An arginine on one helix of GlnQ, the ATP-binding protein of a glutamine transporter from the Terrabacteria group, stood out at this site. It belonged to a cluster of basic side chains, while leucines formed a hydrophobic patch elsewhere on the binding surface.

Target sequence: MIEIRGVTKEYGNGVLGLNDVNLTIRDGEFVAIIGPSGAGKSTLLRSINRLNDITGGDIMIDGQSITKASRRQLRAMRCSIGMIFQQFNLVGNSTVQKNVLSGRLGRYGTLKSLLGLFPESDYQLIDDALKTVGLADKAQTRSDQLSGGQQQRVAIARTRVQQARIVLADEPVASLDPVTSETILTDLKRMNQDDGTTVLISIHSVGFAKKYADRIIGMRRGTVVFDGTPAQLTDDMFRHIYEGDDAGKTGERS

Starting minibinder, 92 residues: MSEAERKLLEELIKALDSKGLKVKDWEDEENLWFNLESGSTVVVAHEGLAEYAQADIGGEFSEEVELEVEGKKVVAVIHFETEEDYEKFKRN

This is the structural model for those sequences.
Amino acid sequence: MIEIRGVTKEYGNGVLGLNDVNLTIRDGEFVAIIGPSGAGKSTLLRSINRLNDITGGDIMIDGQSITKASRRQLRAMRCSIGMIFQQFNLVGNSTVQKNVLSGRLGRYGTLKSLLGLFPESDYQLIDDALKTVGLADKAQTRSDQLSGGQQQRVAIARTRVQQARIVLADEPVASLDPVTSETILTDLKRMNQDDGTTVLISIHSVGFAKKYADRIIGMRRGTVVFDGTPAQLTDDMFRHIYEGDDAGKTGERS
Amino acid sequence: MSEAERKLLEELIKALDSKGLKVKDWEDEENLWFNLESGSTVVVAHEGLAEYAQADIGGEFSEEVELEVEGKKVVAVIHFETEEDYEKFKRN
Repeated sequence: MIEIRGVTKEYGNGVLGLNDVNLTIRDGEFVAIIGPSGAGKSTLLRSINRLNDITGGDIMIDGQSITKASRRQLRAMRCSIGMIFQQFNLVGNSTVQKNVLSGRLGRYGTLKSLLGLFPESDYQLIDDALKTVGLADKAQTRSDQLSGGQQQRVAIARTRVQQARIVLADEPVASLDPVTSETILTDLKRMNQDDGTTVLISIHSVGFAKKYADRIIGMRRGTVVFDGTPAQLTDDMFRHIYEGDDAGKTGERS
Repeated sequence: MSEAERKLLEELIKALDSKGLKVKDWEDEENLWFNLESGSTVVVAHEGLAEYAQADIGGEFSEEVELEVEGKKVVAVIHFETEEDYEKFKRN
């Protein structure tokens, strides 16, 4: 269970990336975050995995604060949290197999990892994950030789071998065509439904959000302005999330 | 710790020393952390974890360098205790 408790993130220029955000995400939810650019979606996702520090509040994962975690505690907590990025976050000149193997690195010390001392069971997990995403024949291919859709499937396979209980996906389909996007979203939904993985994903397309998510979070200007089911997201609420009360000003009498 | 791990650690310490980064002690938690005699710190990470290393060390007067040890490329992120140490390193 992810608990976001009064979370504020202020950047050095005084801009609030997050402003008193309160959310609870239960195990096994598939949650889509929607909203305009600058709404705080990426900031929230990165704060949950402590890829940036929050300025106020706390983030609890299974009752443990990731915000206050020691180096050892943080390592253990991050073993359960997979990240998927719009630009894949792959080592481009490394093979598919090596990139997927990087999902196992959190379980080992750096010296052991640098020596390549991984058990055969890890390589079996890689083979199985690559079969699941349809890349079994690409294991020895350089990751930078893949299409964007294939690279994102490598990133998904990486989270599978990590055996993450939580997957945070930051605009994972923003640069992909609709057919490839549905393939990626189907893979994430399969993880959610088959393995009980909690998925928190930012998506631009309201159509995809409504199709795949159990719950939709609408963000605007670093705040939560909608939290409900796809059926509860009306066209008027969608316009409010993306356009606000667009009187161009204070919204005086309209 | 295995003998292979000890040898790699010694080579990492030697590689850091060759750049003027004299190691005082170390710990291998999420990443491999070195405390330098100067008071500065270094985190060494597998390239697949470089983003986490950068996020965790953070701060001003930091420099990322690539080391090569036993034919492997590793990422080191250095957080210098003082601006003086930072400027001295940049000149080497």

All structures and outcomes here were computed, and none was confirmed by experiment.

That arginine, R78, began in a salt bridge with binder D56 and lay against binder Y52. Target R46, R71 and R72 paired with binder E51, E27 and E29, and the binder's first helix covered target L111, L114 and L115. Each trial mutated the best design so far, called the template.

## Trial 1: E30Y, E47P

E30Y with E47P improved predicted binding, and the variant became the template. The loop tyrosine kept the glutamate's packing against target R75 and also reached G106, while the proline in helix 2 largely withdrew from target V91. An aromatic ring offers arginine a broad surface, but either mutation could have been responsible.

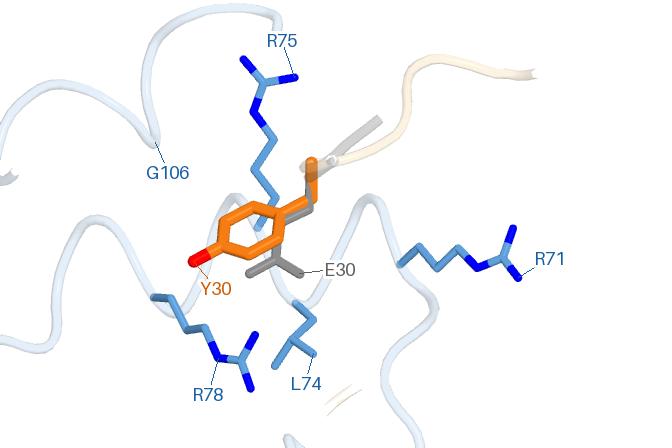
E30Y near target R75 and G106, with the old side chain gray, the new one orange and target residues blue. The close-ups each come from a single predicted structure, whose polar contacts are dashed; a bond that most other predictions lack is treated as absent in the text.

## Trial 2: Y30I, P47D, A55L

The variant carrying Y30I, P47D and A55L was predicted to bind more weakly. Isoleucine still met target R75 but lost G106, and leucine only grazed target L51, where alanine had fitted. The binder shifted, giving up its salt bridges to target R46 and R71 while gaining one to R72.

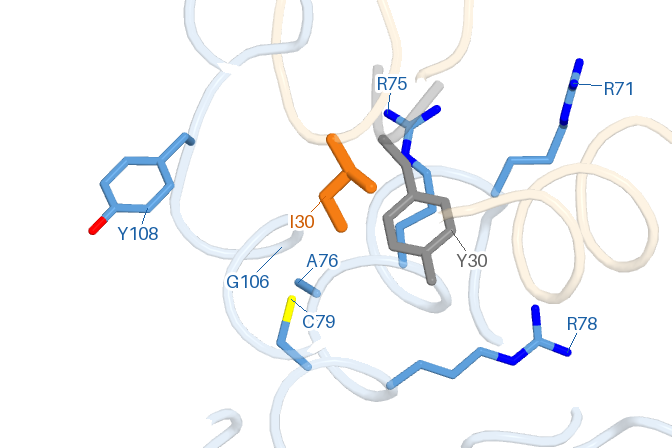
Y30I beside target R75, C79 and G106.

## Trial 3: E29R, Y30R, Y52D

E29R, Y30R and Y52D greatly reduced predicted binding. Reversing the charge at binder position 29 removed its salt bridge to target R72, and the short aspartate lost the tyrosine's contacts with target N49 and L51. The pose moved too. Two extra arginines probably suited this basic surface poorly.

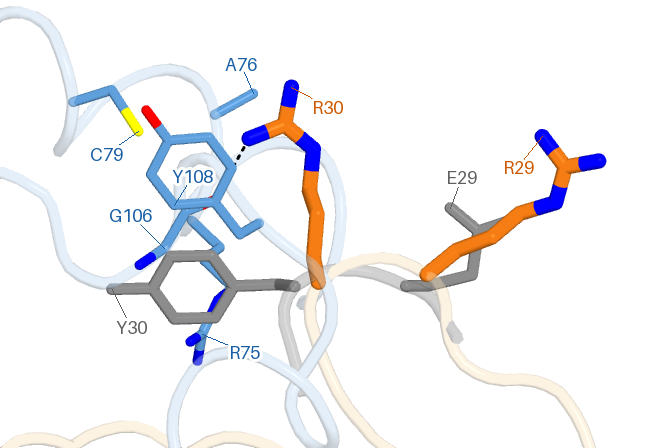
Y30R and E29R near target R75, A76 and G106, with the old binder laid onto the new pose.

## Trial 4: E27F, H46N, Y52R

With E27F, H46N and Y52R, predicted binding was reduced. Phenylalanine could not keep the salt bridge to target R71, and asparagine lost contact with target S113. The new arginine gave up target N49 and L51 and brought its charge close to R78, a likely source of repulsion.

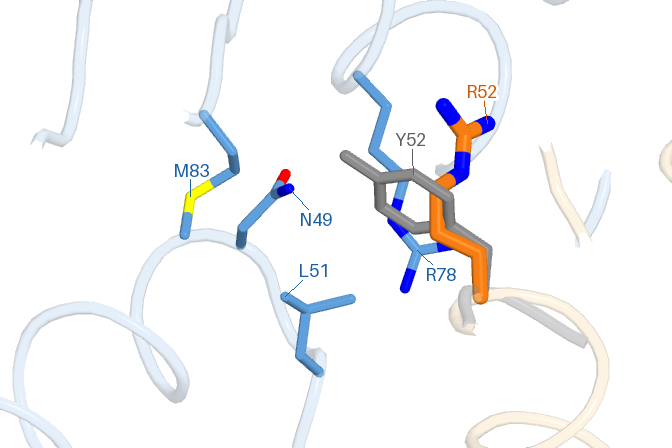
Y52R among target N49, L51 and R78.

## Trial 5: A55S, K73M

A55S and K73M left predicted binding essentially unchanged, so neither was kept. Serine rested against target L51 much as alanine had, and binder position 73 stayed at the margin of the interface.

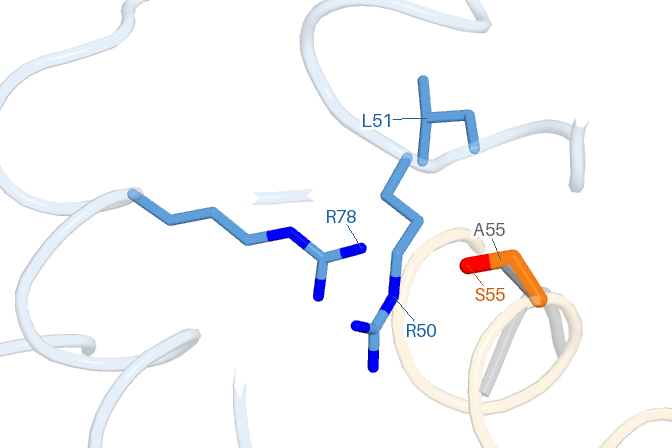
A55S beside target R50, L51 and R78.

## Trial 6: E5R, H46V

Combining E5R with H46V sharply reduced predicted binding. In the template, E5 lay against target L111, K112 and L115, and H46 against target L105, S113 and L114. The variant could not be placed reliably, so repulsion from K112 and lost histidine packing remained conjectures.

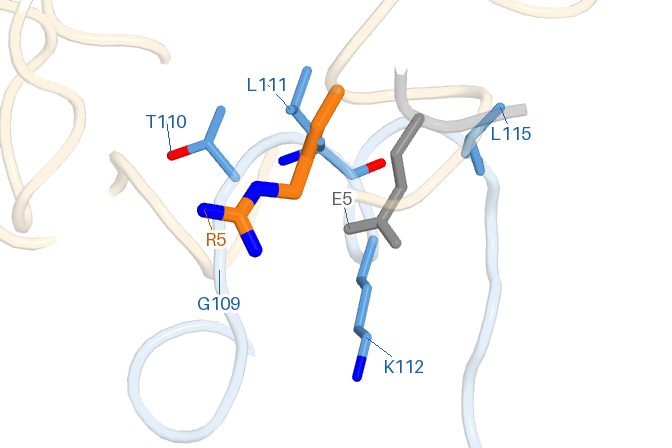
E5R near target L111, K112 and L115, with the variant laid onto the earlier design's pose.

## Trial 7: L8V, D28E

L8V and D28E gave a design predicted to bind more weakly. Binder L8 had spanned target L111, L114 and L115, but valine fell short of L114. The glutamate added a hydrogen bond to the target backbone, while the salt bridge to target R71 disappeared. Thinner coverage of the leucine patch may have contributed.

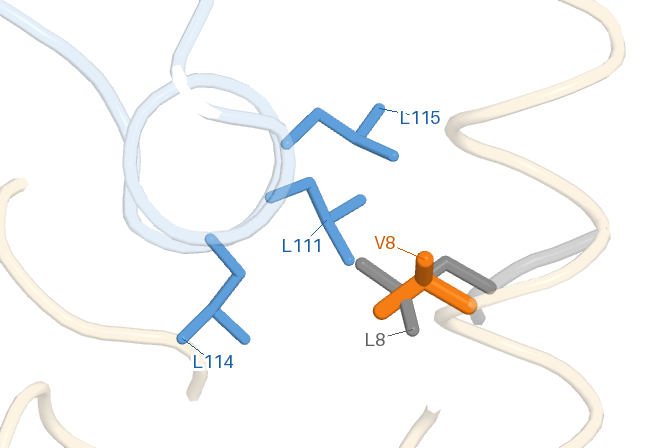
L8V facing target L111, L114 and L115.

## Trial 8: E5N, Y52M

After E5N and Y52M, predicted binding was greatly reduced. Asparagine only skimmed the target leucines that binder E5 had covered. Methionine preserved packing against target L51 and R78 but lost the hydrogen bond to N49, suggesting a role for the tyrosine hydroxyl, though the two effects could not be separated.

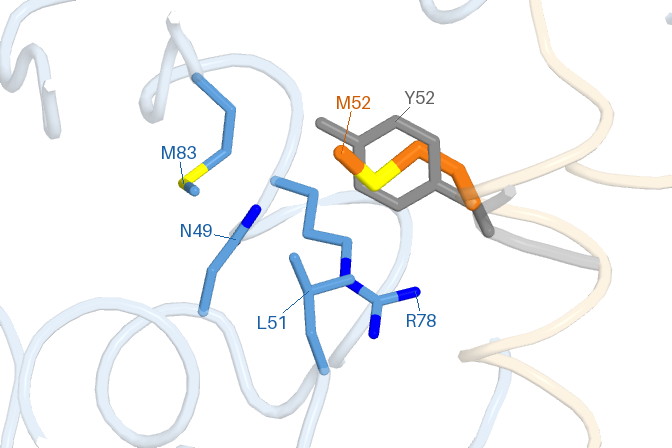
Y52M beside target N49, L51 and R78.

## Trial 9: L12H, K72L

Predicted binding was about the same with L12H and K72L, and the template stood. Binder position 12 hardly reached the target in either form. Leucine at 72 lost target L115 but retained L114, so the lysine's charge seemed dispensable.

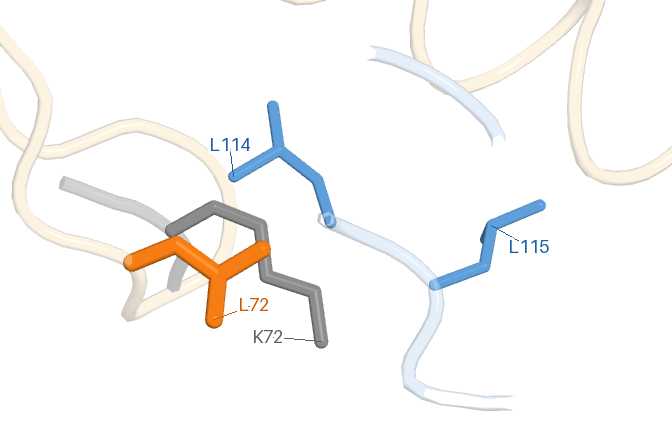
K72L next to target L114 and L115.

## Trial 10: E29D, V44K, D56P

The E29D, V44K and D56P variant was predicted to bind far more weakly. No dependable pose emerged. Binder E29 and D56 had paired with target R72 and R78, whereas V44 had scarcely met the target. Proline removed one of those acids and may also have distorted helix 2.

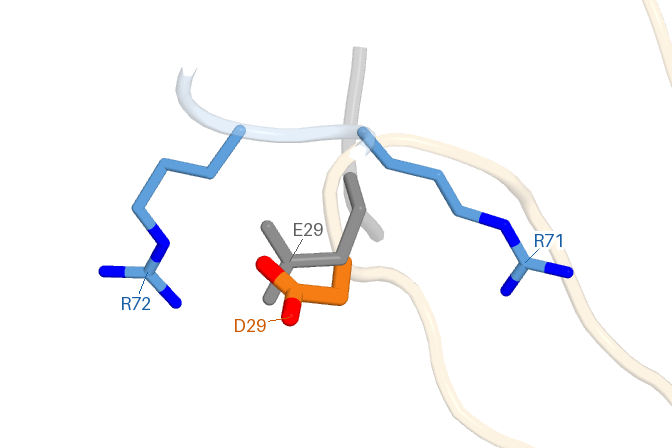
E29D near target R71 and R72, with the variant laid onto the earlier design's pose.

## Trial 11: D56Y, K72F

D56Y together with K72F reduced predicted binding severely. The binder's placement was too uncertain to read new contacts. Since position 72 had tolerated leucine, loss of the acid facing target R78 was the likelier cause, although phenylalanine's bulk could have mattered.

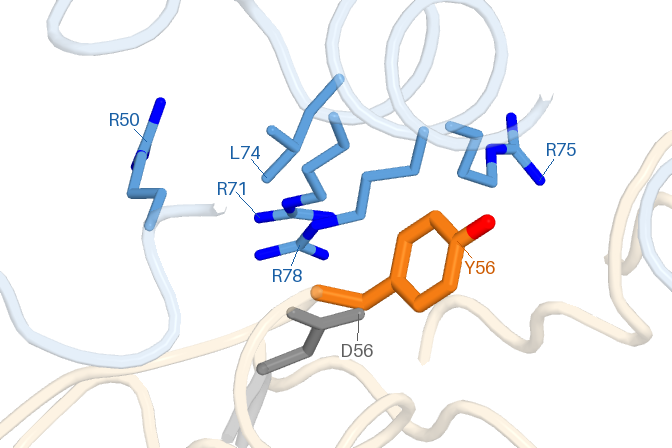
D56Y with target R50, R75 and R78.

## Trial 12: Y52P, D56E, K73L

Y52P, D56E and K73L produced a large reduction in predicted binding. Glutamate maintained the salt bridge to target R78, and binder position 73 remained peripheral. Suspicion therefore fell on the proline, which lost target N49 and L51 and could have disturbed its own helix.

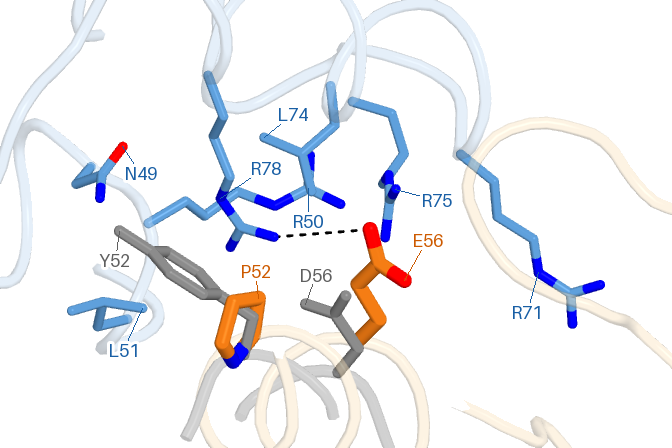
D56E and Y52P around target N49, L51 and R78.

## Trial 13: A4L, E27D, L49E

With A4L, E27D and L49E, the binder was predicted to bind more tightly, and all three entered the template. Their respective target partners, L115, R71 and L105, stayed the same, so the direct contacts explained little. Binder D28 and P47 gained packing against target T110 and V91, and extra negative charge may have suited the basic site.

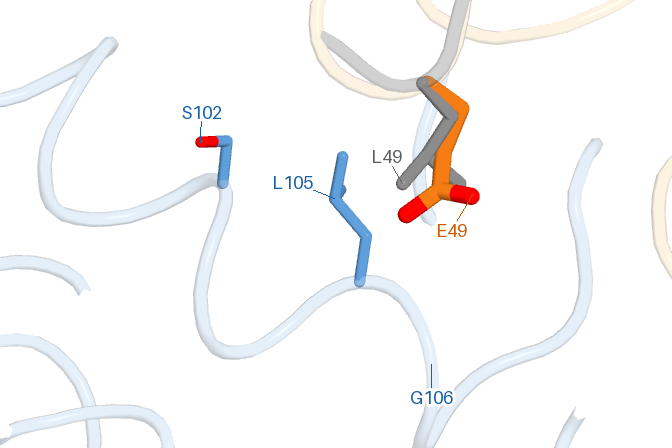
L49E beside target S102, L105 and G106.

## Trial 14: Y30E, K72E

Y30E and K72E reduced predicted binding. In the current template, Y30 nestled among target R71, L74, R75 and R78 and hydrogen-bonded to R78; glutamate met only R72 and R75. Binder E72 traded the leucine patch for a salt bridge to target K98. Added charge apparently could not replace the lost packing.

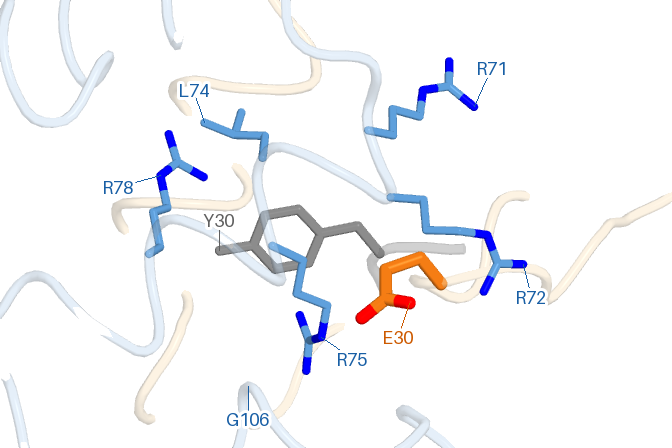
Y30E among target R71, R72, L74, R75 and R78.

## Trial 15: E49D, A55S

E49D and A55S improved predicted binding and were both kept. Aspartate stayed against target L105, while the serine hydrogen-bonded to the backbone of target L51. Binder L4 and A76 also settled onto the leucine patch. A55S had brought neither that bond nor a gain in trial 5, so any benefit probably depended on its surroundings.

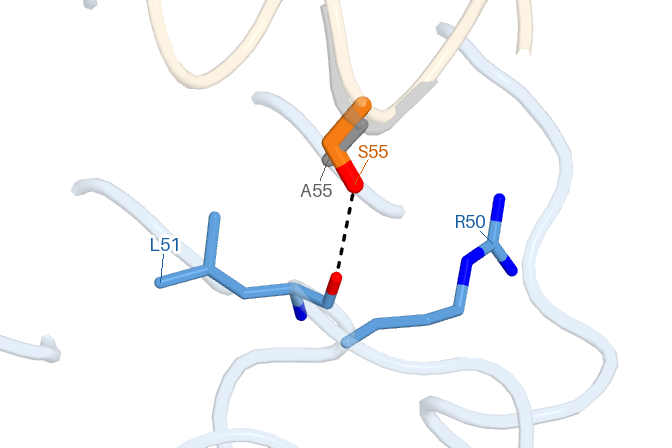
A55S next to target R50 and L51.

## What the predictions favored

The best design came from trial 15. It carried A4L, E27D, E30Y, E47P, L49D and A55S, and was predicted to bind far more tightly than the start, with a confidently modelled interface.

Final sequence: MSELERKLLEELIKALDSKGLKVKDWDDEYNLWFNLESGSTVVVAHPGDAEYAQSDIGGEFSEEVELEVEGKKVVAVIHFETEEDYEKFKRN

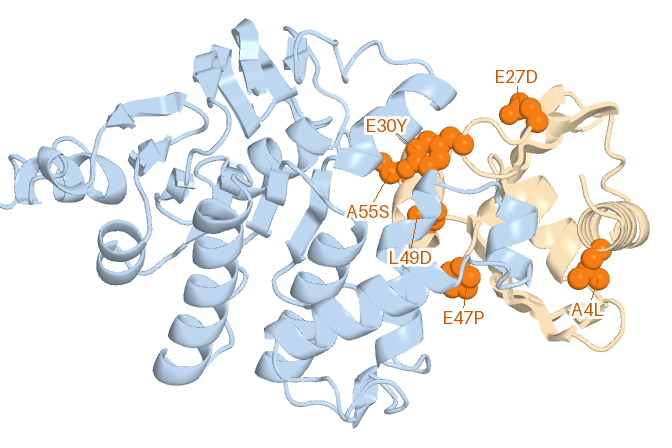
The whole final complex, with the target pale blue, the binder pale orange and side chains that differ from the start as orange spheres.

The predictions favored acids at binder positions 27, 29, 51 and 56, facing target R71, R72, R46 and R78. They also favored tyrosines at 30 and 52, which both packed against R78 and supplied hydrogen bonds. Every variant replacing either tyrosine fared worse, though always in company with other mutations.

The target's leucine patch was best covered by binder L8 and the long side chain of E5, supported by L4, L9, L32, H46 and V74. A small residue suited binder position 55, and an acid was accommodated at 49. The changes to avoid appeared to be positive charge near the target's arginines, shorter side chains over its leucines, and proline at binder positions 52 or 56.